# Fitting a minibinder to the ribonuclease P protein

An arginine, flanked by two more in a loop, marks this site on the ribonuclease P protein component of a Bdellovibrionales bacterium. Our binder is a helical protein of 68 residues. All structures here are modelled, so read every binding effect as a prediction.

Target: MVSDSQKRLKSLRSRSDFLEISRTGSQIKPCGWLILAHRQNTLREIRCGWTIPRYVGGAVVRNRLRRWCREYFRTHSSLRRKSLDINIIFRRREKGFYKNVEREELYSCLDRAVGKLARKTK

Starting binder: QISNKALSEPNFMEDLDDAIEKKFEEMKAAGGFTAREMAEELLKNHSEEVIDMVASYIRLLYGDELNQ

In silico complex, binder last:
């Protein structure tokens, strides 16, 4: 069940969206293993994507991180009406690193990134 | 190598990610290299714009392990 303030989160849809953010967007690096890449859009809504390559881990690890990211942004109303495309990028690390990442660690990292992002888009 | 047709396929990003990882391991064994050099190897017959997009993407994923 999702609250009214957390209506369905829009996703980045096309492969070019993911690549164009990397080329033309800006980056916030809130910790050593995560990047929030972002760009202005014209949609008066936030669109989110997650880049979680196979080097992050097996499907269980990758799906868990994807679920945590989706839930985080679904619950953050402060960004809802911003005209922003966001891609959360999990950087290459040593084997086993992401298996041990806790939800609180990810959310702390995302809080730092979103805080910086909110200040940039006032 | 990655074709222009592959860019439009539904699973392209996962296939791209896999190709990048394979190329990274090959080039890492050969010594220092840049994200641009990797992108050029992967995308030989593609436009400068596509190569530039993928190089930027590689820098985000692998930047700490590359020369630039």
């Amino acid at each position: 069940m999702v609250s009214d303030s957390q209506k369905r989160l829009k996703s980045l849809r096309s492969r070019s969206d993911f690549l164009e953010i990397s080329r033309t967007g800006s980056q916030i690096k809130p910790c050593g293993w995560l990047i929030l890449a972002h760009r202005q859009n014209t949609l008066r809504e936030i669109r989110c994507g997650w880049t979680i390559p196979r080097y992050v881990g097996g499907a269980v690890v990758r799906n868990r991180l994807r679920r945590w990211c989706r839930e985080y942004f679904r619950t953050h109303s402060s960004l809802r009406r911003k005209s922003l495309d966001i891609n959360i990028i999990f950087r290459r690390r040593e084997k086993g690193f992401y298996k041990n990442v806790e939800r609180e660690e990810l959310y702390s990292c995302l809080d730092r990134a979103v805080g910086k992002l909110a200040r940039k888009t006032k | 190598q990655i074709s222009n047709k592959a860019l439009s396929e539904p699973n392209f990003m996962e296939d791209l990610d896999d190709a990048i990882e394979k190329k990274f391991e090959e080039m890492k064994a050969a010594g220092g290299f840049t994200a641009r050099e990797m992108a050029e190897e992967l995308l030989k017959n593609h436009s400068e714009e596509v190569i530039d997009m993928v190089a930027s993407y590689i820098r985000l994923l692998y930047g700490d392990e590359l020369n630039q």

Each candidate makes swaps in the reference, the best binder so far.

## 1. P10E, D17F, M53Y, G63Q

Binder P10 makes a backbone hydrogen bond to target R15, and D17 rests on P53. M53 lies against target L19, E20 and R23, while G63 grazes R91.

The predicted hold on the target is far looser. No reliable pose emerges, so we cannot assign blame, though the added aromatic rings may crowd the interface.

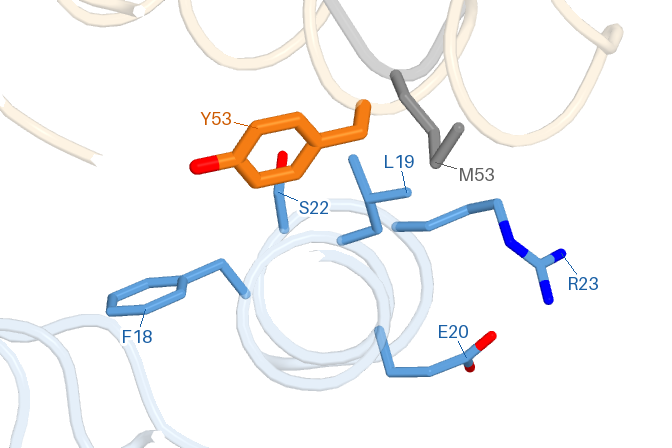
M53Y near target L19, E20 and R23, with the old side chain gray, the new one orange and the target blue. In every panel, a dashed line is a polar contact in that particular model; some don't hold up in repeat predictions, and the text doesn't count them.

## 2. Y57R

Binder Y57, in helix 4, lies against target L19, S22 and T51.

This candidate may well bind far less tightly than the reference. Its placement is uncertain, leaving no contacts to explain the drop.

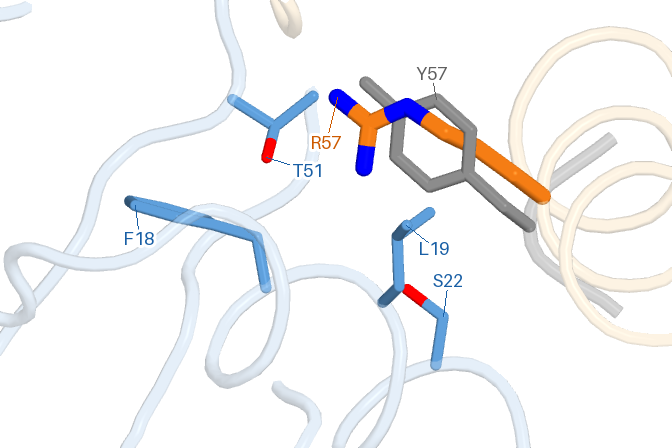
Y57R near target L19, S22 and T51.

## 3. E9M, M13H, E49Q, S56N

Binder E9 brushes target R15, and M13 covers R15, F18 and L19. S56 leans on target R23, with which E49 forms a salt bridge despite the nearby, like-charged E20.

The computed effect is strongly unfavorable, with no dependable pose. Losing a greasy methionine or a salt bridge could each contribute.

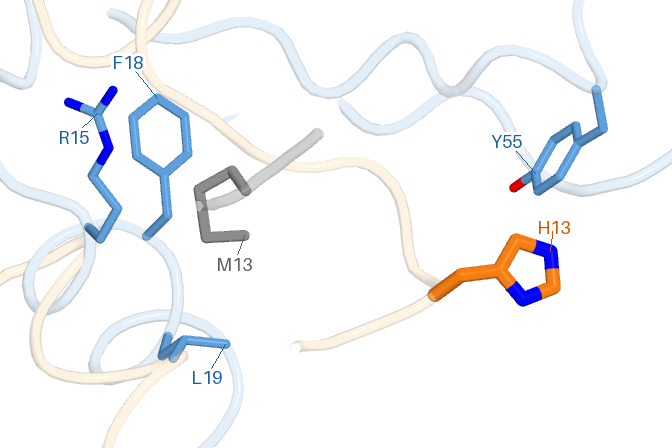
M13H, overlaid on the earlier pose, near target R15, F18 and L19.

## 4. M53I, L61D, Y62W

Binder M53 meets target L19, E20 and R23. L61 touches P53 and Y55 and hydrogen-bonds to R92, backbone to backbone. Y62 rests on Y55 and R92.

Predicted affinity is much lower, and the complex is poorly defined. Placing aspartate's charge against nonpolar rings is one plausible cost.

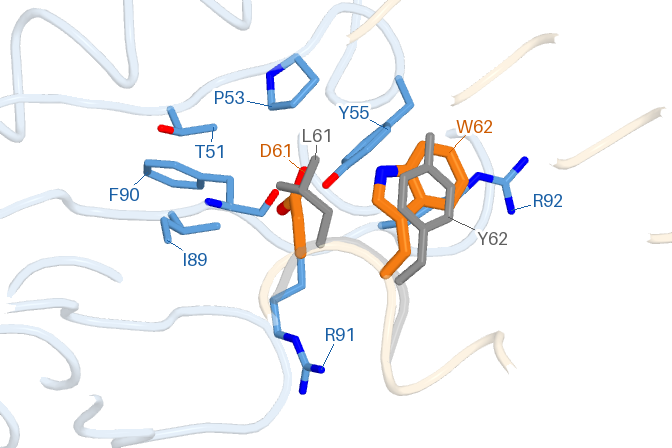
L61D and Y62W, overlaid on the earlier pose, near target P53, Y55 and R92.

## 5. I20L

Binder I20, in helix 2, has no lasting target contact.

Next to the reference, this candidate is predicted to bind better, and it replaces it. L20 also stays off the target. Binder E21 gains contact with target Y55, while F12 loses R15 and M13 loses F18. Leucine suits helices better than isoleucine, so the benefit may come through the fold.

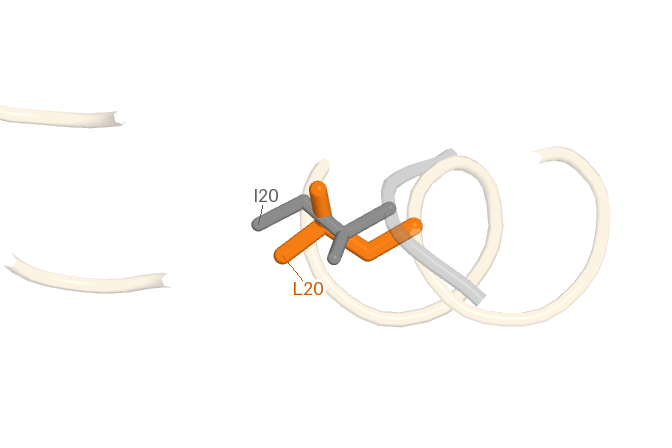
I20L, with no target residue close enough to draw.

## 6. S8A, E21R, E25D

Binder S8 makes a backbone hydrogen bond to target R15. E21 and E25 both form salt bridges with R92, and E21 also touches Y55.

The model suggests a severe impairment and finds no convincing pose. Reversing the charge at 21 may repel target R92, although that swap is not isolated.

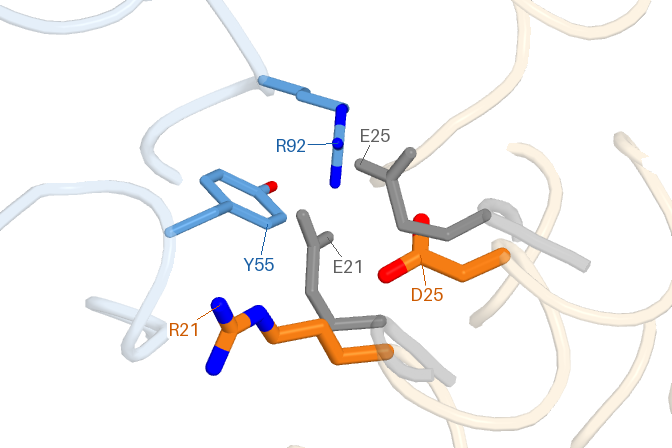
E21R and E25D near target Y55 and R92.

## 7. D18S, E21K, L61M

Binder D18 pairs with target R54, and E21 with R92. L61 sits against P53 and Y55.

The modelled grip is much looser. Binder S18 hydrogen-bonds to target R54, K21 only skims R54 and Y55, and M61 keeps leucine's contacts and adds a backbone bond to Y55. Removing both acids probably costs more than a new bridge from binder E65 to R92 returns.

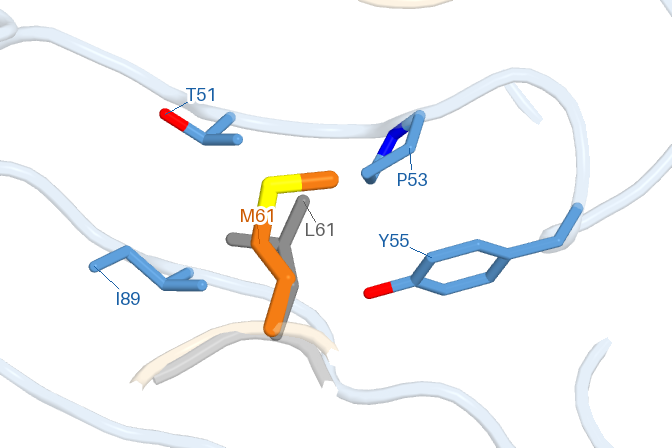
L61M near target P53 and Y55.

## 8. M13F, L16F, E25V, L61P

Binder M13 touches target R15 and L19, and L16 grazes L19. E25 pairs with R92, and L61 contacts P53, Y55 and R92.

This candidate is expected to bind far less tightly. Binder F13 loses target L19, F16 reaches R15 and L19, and V25 cannot form a salt bridge. P61 trades target P53 for I89 while keeping the backbone bond to R92. Proline may also strain helix 4.

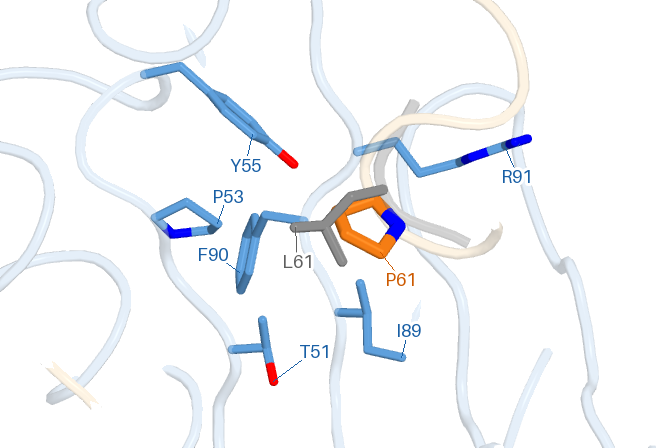
L61P near target P53, Y55 and I89.

## 9. Y57R

This swap returns, now with L20 present. Binder Y57 still touches target L19, S22 and T51.

The prediction shows essentially no effect, so the reference stays. R57 hydrogen-bonds to target T51, perhaps offsetting the lost ring packing. The contacts do not explain the contrast with candidate 2, but a swap's effect can depend on its background.

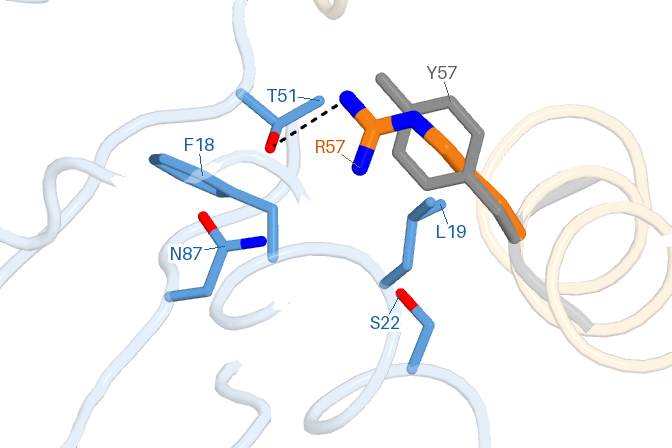
Y57R near target L19, S22 and T51.

## 10. E25K, Y57R, E65Q

Binder E25 pairs with target R92, Y57 lies on L19, S22 and T51, and E65 has no steady partner.

Computed affinity is higher, and all three swaps carry forward. R57 packs against target T51 and hydrogen-bonds to it. Q65 bonds to the backbone of R92, although K25 puts a like charge near that arginine. Since Y57R alone is neutral on this background, the gain probably needs at least one of the other swaps.

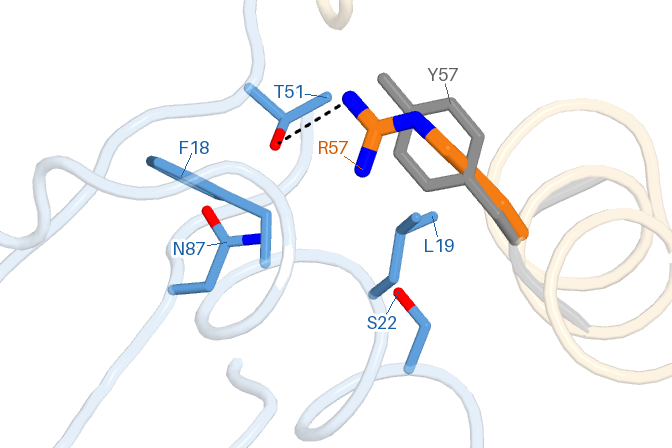
Y57R near target L19, S22 and T51.

## 11. H46F

Binder H46 sits in a loop, without stable target contact.

The candidate is predicted to bind about equally well, and the reference stands. F46 finds no partner either, which probably explains the tie.

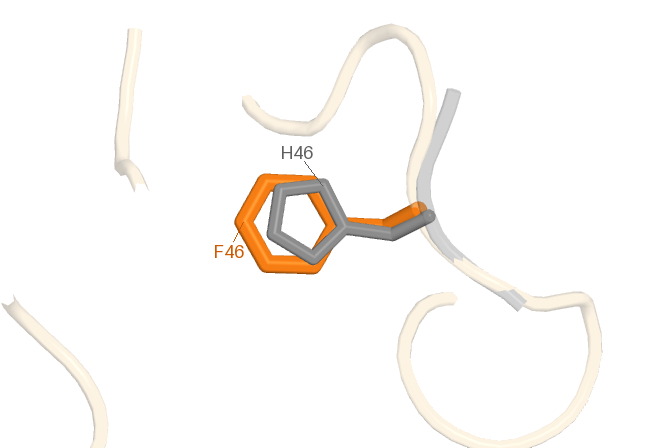
H46F, with no target residue within drawing range.

## 12. E9D, S56N, L60F

Binder E9 has no regular partner, and S56 touches target S22 and R23. L60 nestles among S22, Q27, I35 and I89, with a backbone bond to R91.

A large impairment is predicted, with no trustworthy pose. Larger side chains at 56 and 60 may fit poorly together.

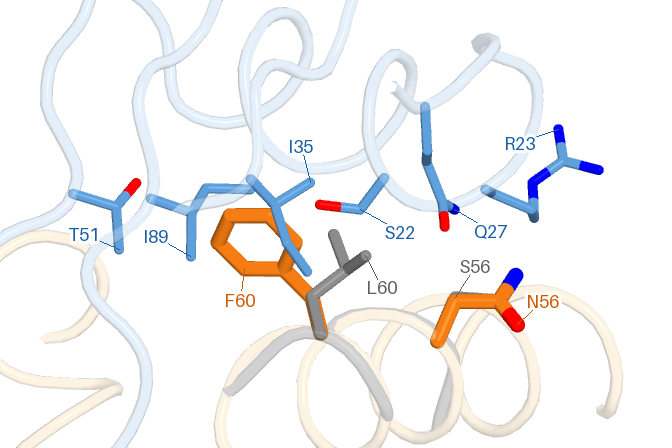
L60F and S56N, overlaid on the earlier pose, near target S22, R23, I35 and I89.

## 13. M13S, D18E, G63A

Binder M13 covers target R15, F18 and L19, D18 pairs with R54, and G63 grazes R91.

The computed hold is far looser. E18 keeps the salt bridge and A63 remains marginal, but S13 loses touch with the target, and binder R57 loses its bond to T51. Uncovering the hydrophobic patch is the likeliest cost.

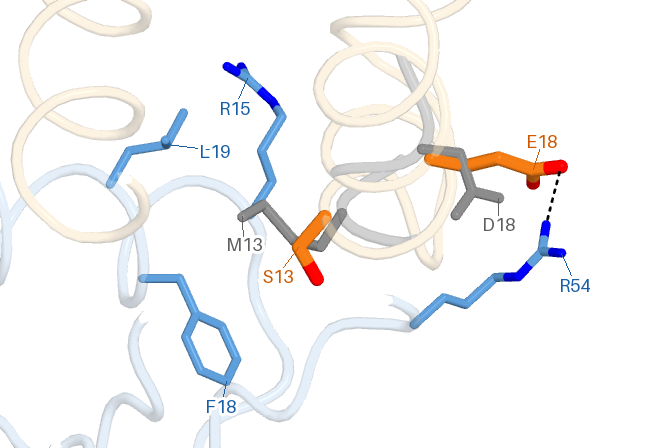
M13S and D18E near target R15, F18, L19 and R54.

## 14. R57Y, L60F, Y62F

Binder R57 bonds to target T51, L60 lies among S22, Q27, I35 and I89, and Y62 rests on Y55 and R92.

This candidate may well bind much less tightly. Y57 regains target L19 but loses the hydrogen bond, F60 additionally reaches A37, and F62 packs as before. The contacts give no clear cause, though both candidates carrying L60F fare badly.

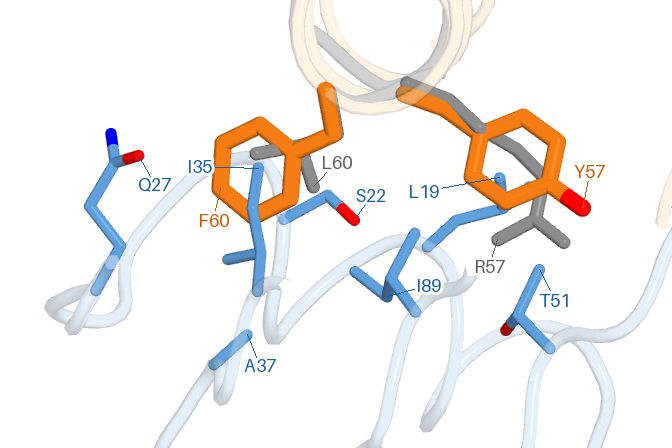
L60F and R57Y near target L19, I35, A37, T51 and I89.

## 15. N4Q, E48Q, V50M, D52E

Binder N4, E48 and V50 have no consistent target contacts, while D52 leans on target R23.

The predicted effect is favorable, and this becomes the reference. Q4 and Q48 remain uninvolved and E52 only brushes R23, but M50 reaches target L19. Binder L7 also packs against R15. Methionine's longer nonpolar reach is an appealing explanation, though it is not tested alone.

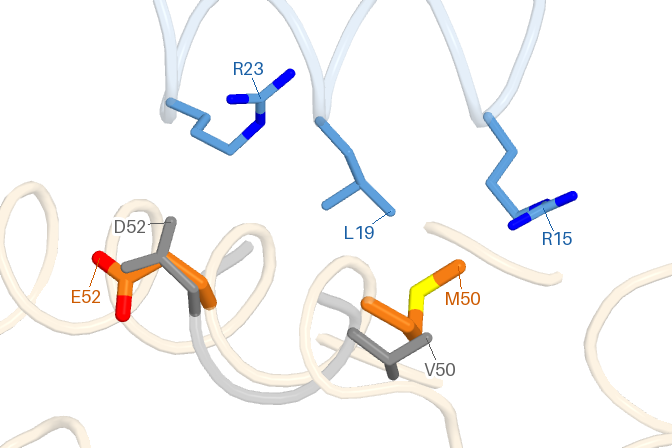
V50M and D52E near target L19 and R23.

## 16. D17N, D18E, L60M

Binder D17 rests on target P53, D18 pairs with R54, and L60 contacts S22, Q27, I35, I89 and R91.

Modelled affinity is lower. Each new residue keeps its predecessor's partners, but binder L7 loses packing with R15, M50 with L19, and S56 with R23. These conservative swaps may shift how the binder sits.

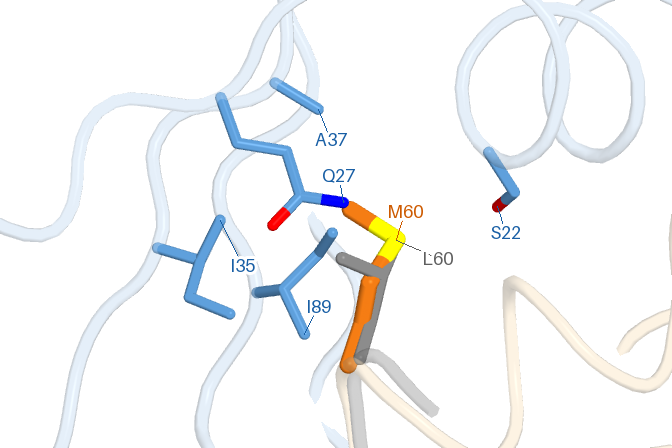
L60M near target S22, Q27, I35 and I89.

## 17. S56Q

Binder S56 fits against target S22 and R23.

Next to the reference, this candidate is predicted to bind worse. Q56 hardly reaches either residue, and packing is lost between binder L7 and R15 and between D17 and P53. A small side chain probably lets the helices approach more closely.

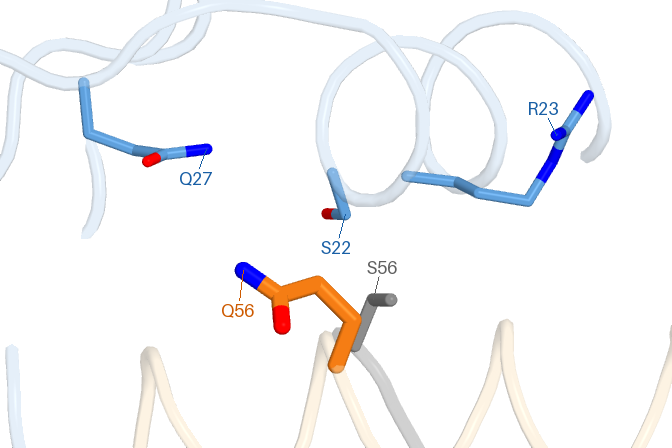
S56Q near target S22, R23 and Q27.

## What the target wants

The best design is candidate 15, predicted to bind far better than the start through a confidently modelled interface. It carries N4Q, I20L, E25K, E48Q, V50M, D52E, Y57R and E65Q.

Final binder: QISQKALSEPNFMEDLDDALEKKFKEMKAAGGFTAREMAEELLKNHSQEMIEMVASRIRLLYGDQLNQ

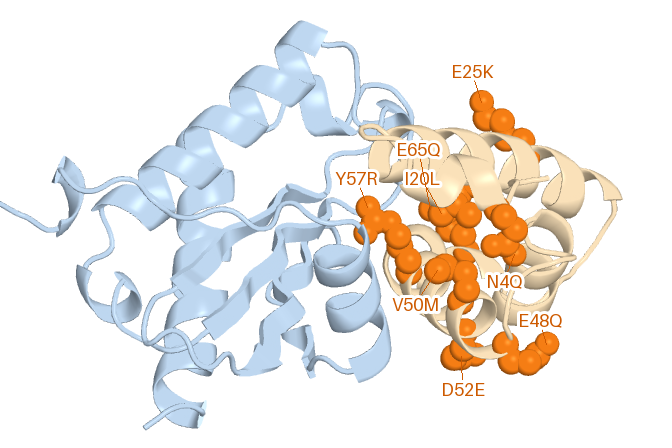
The final complex, with the target pale blue, the binder pale orange and changed side chains as orange spheres.

The predictions favor nonpolar cover for the target helix bearing R15, F18 and L19, supplied by binder L7, F12, M13, M50 and M53. They favor leucine at binder 60, against target I35 and I89, and at 61, against P53 and Y55, with Y62 alongside. The backbones of these leucines also bond to target R91 and R92.

Around this core, the preferred designs meet arginines with acids: binder D18 pairs with target R54, E21 with R92, E49 with R23 and D64 with R93. Not every position needs an acid, since K25 is tolerated near R92 and Q65 offers neutral hydrogen bonds. Binder R57 suits target T51 in the presence of L20, which appears to help indirectly.

The predictions argue against enlarging binder S56. More tentatively, because the evidence comes from combined swaps, they discourage a positive charge at 21, a polar residue at 13, phenylalanine at 60, and aspartate or proline at 61.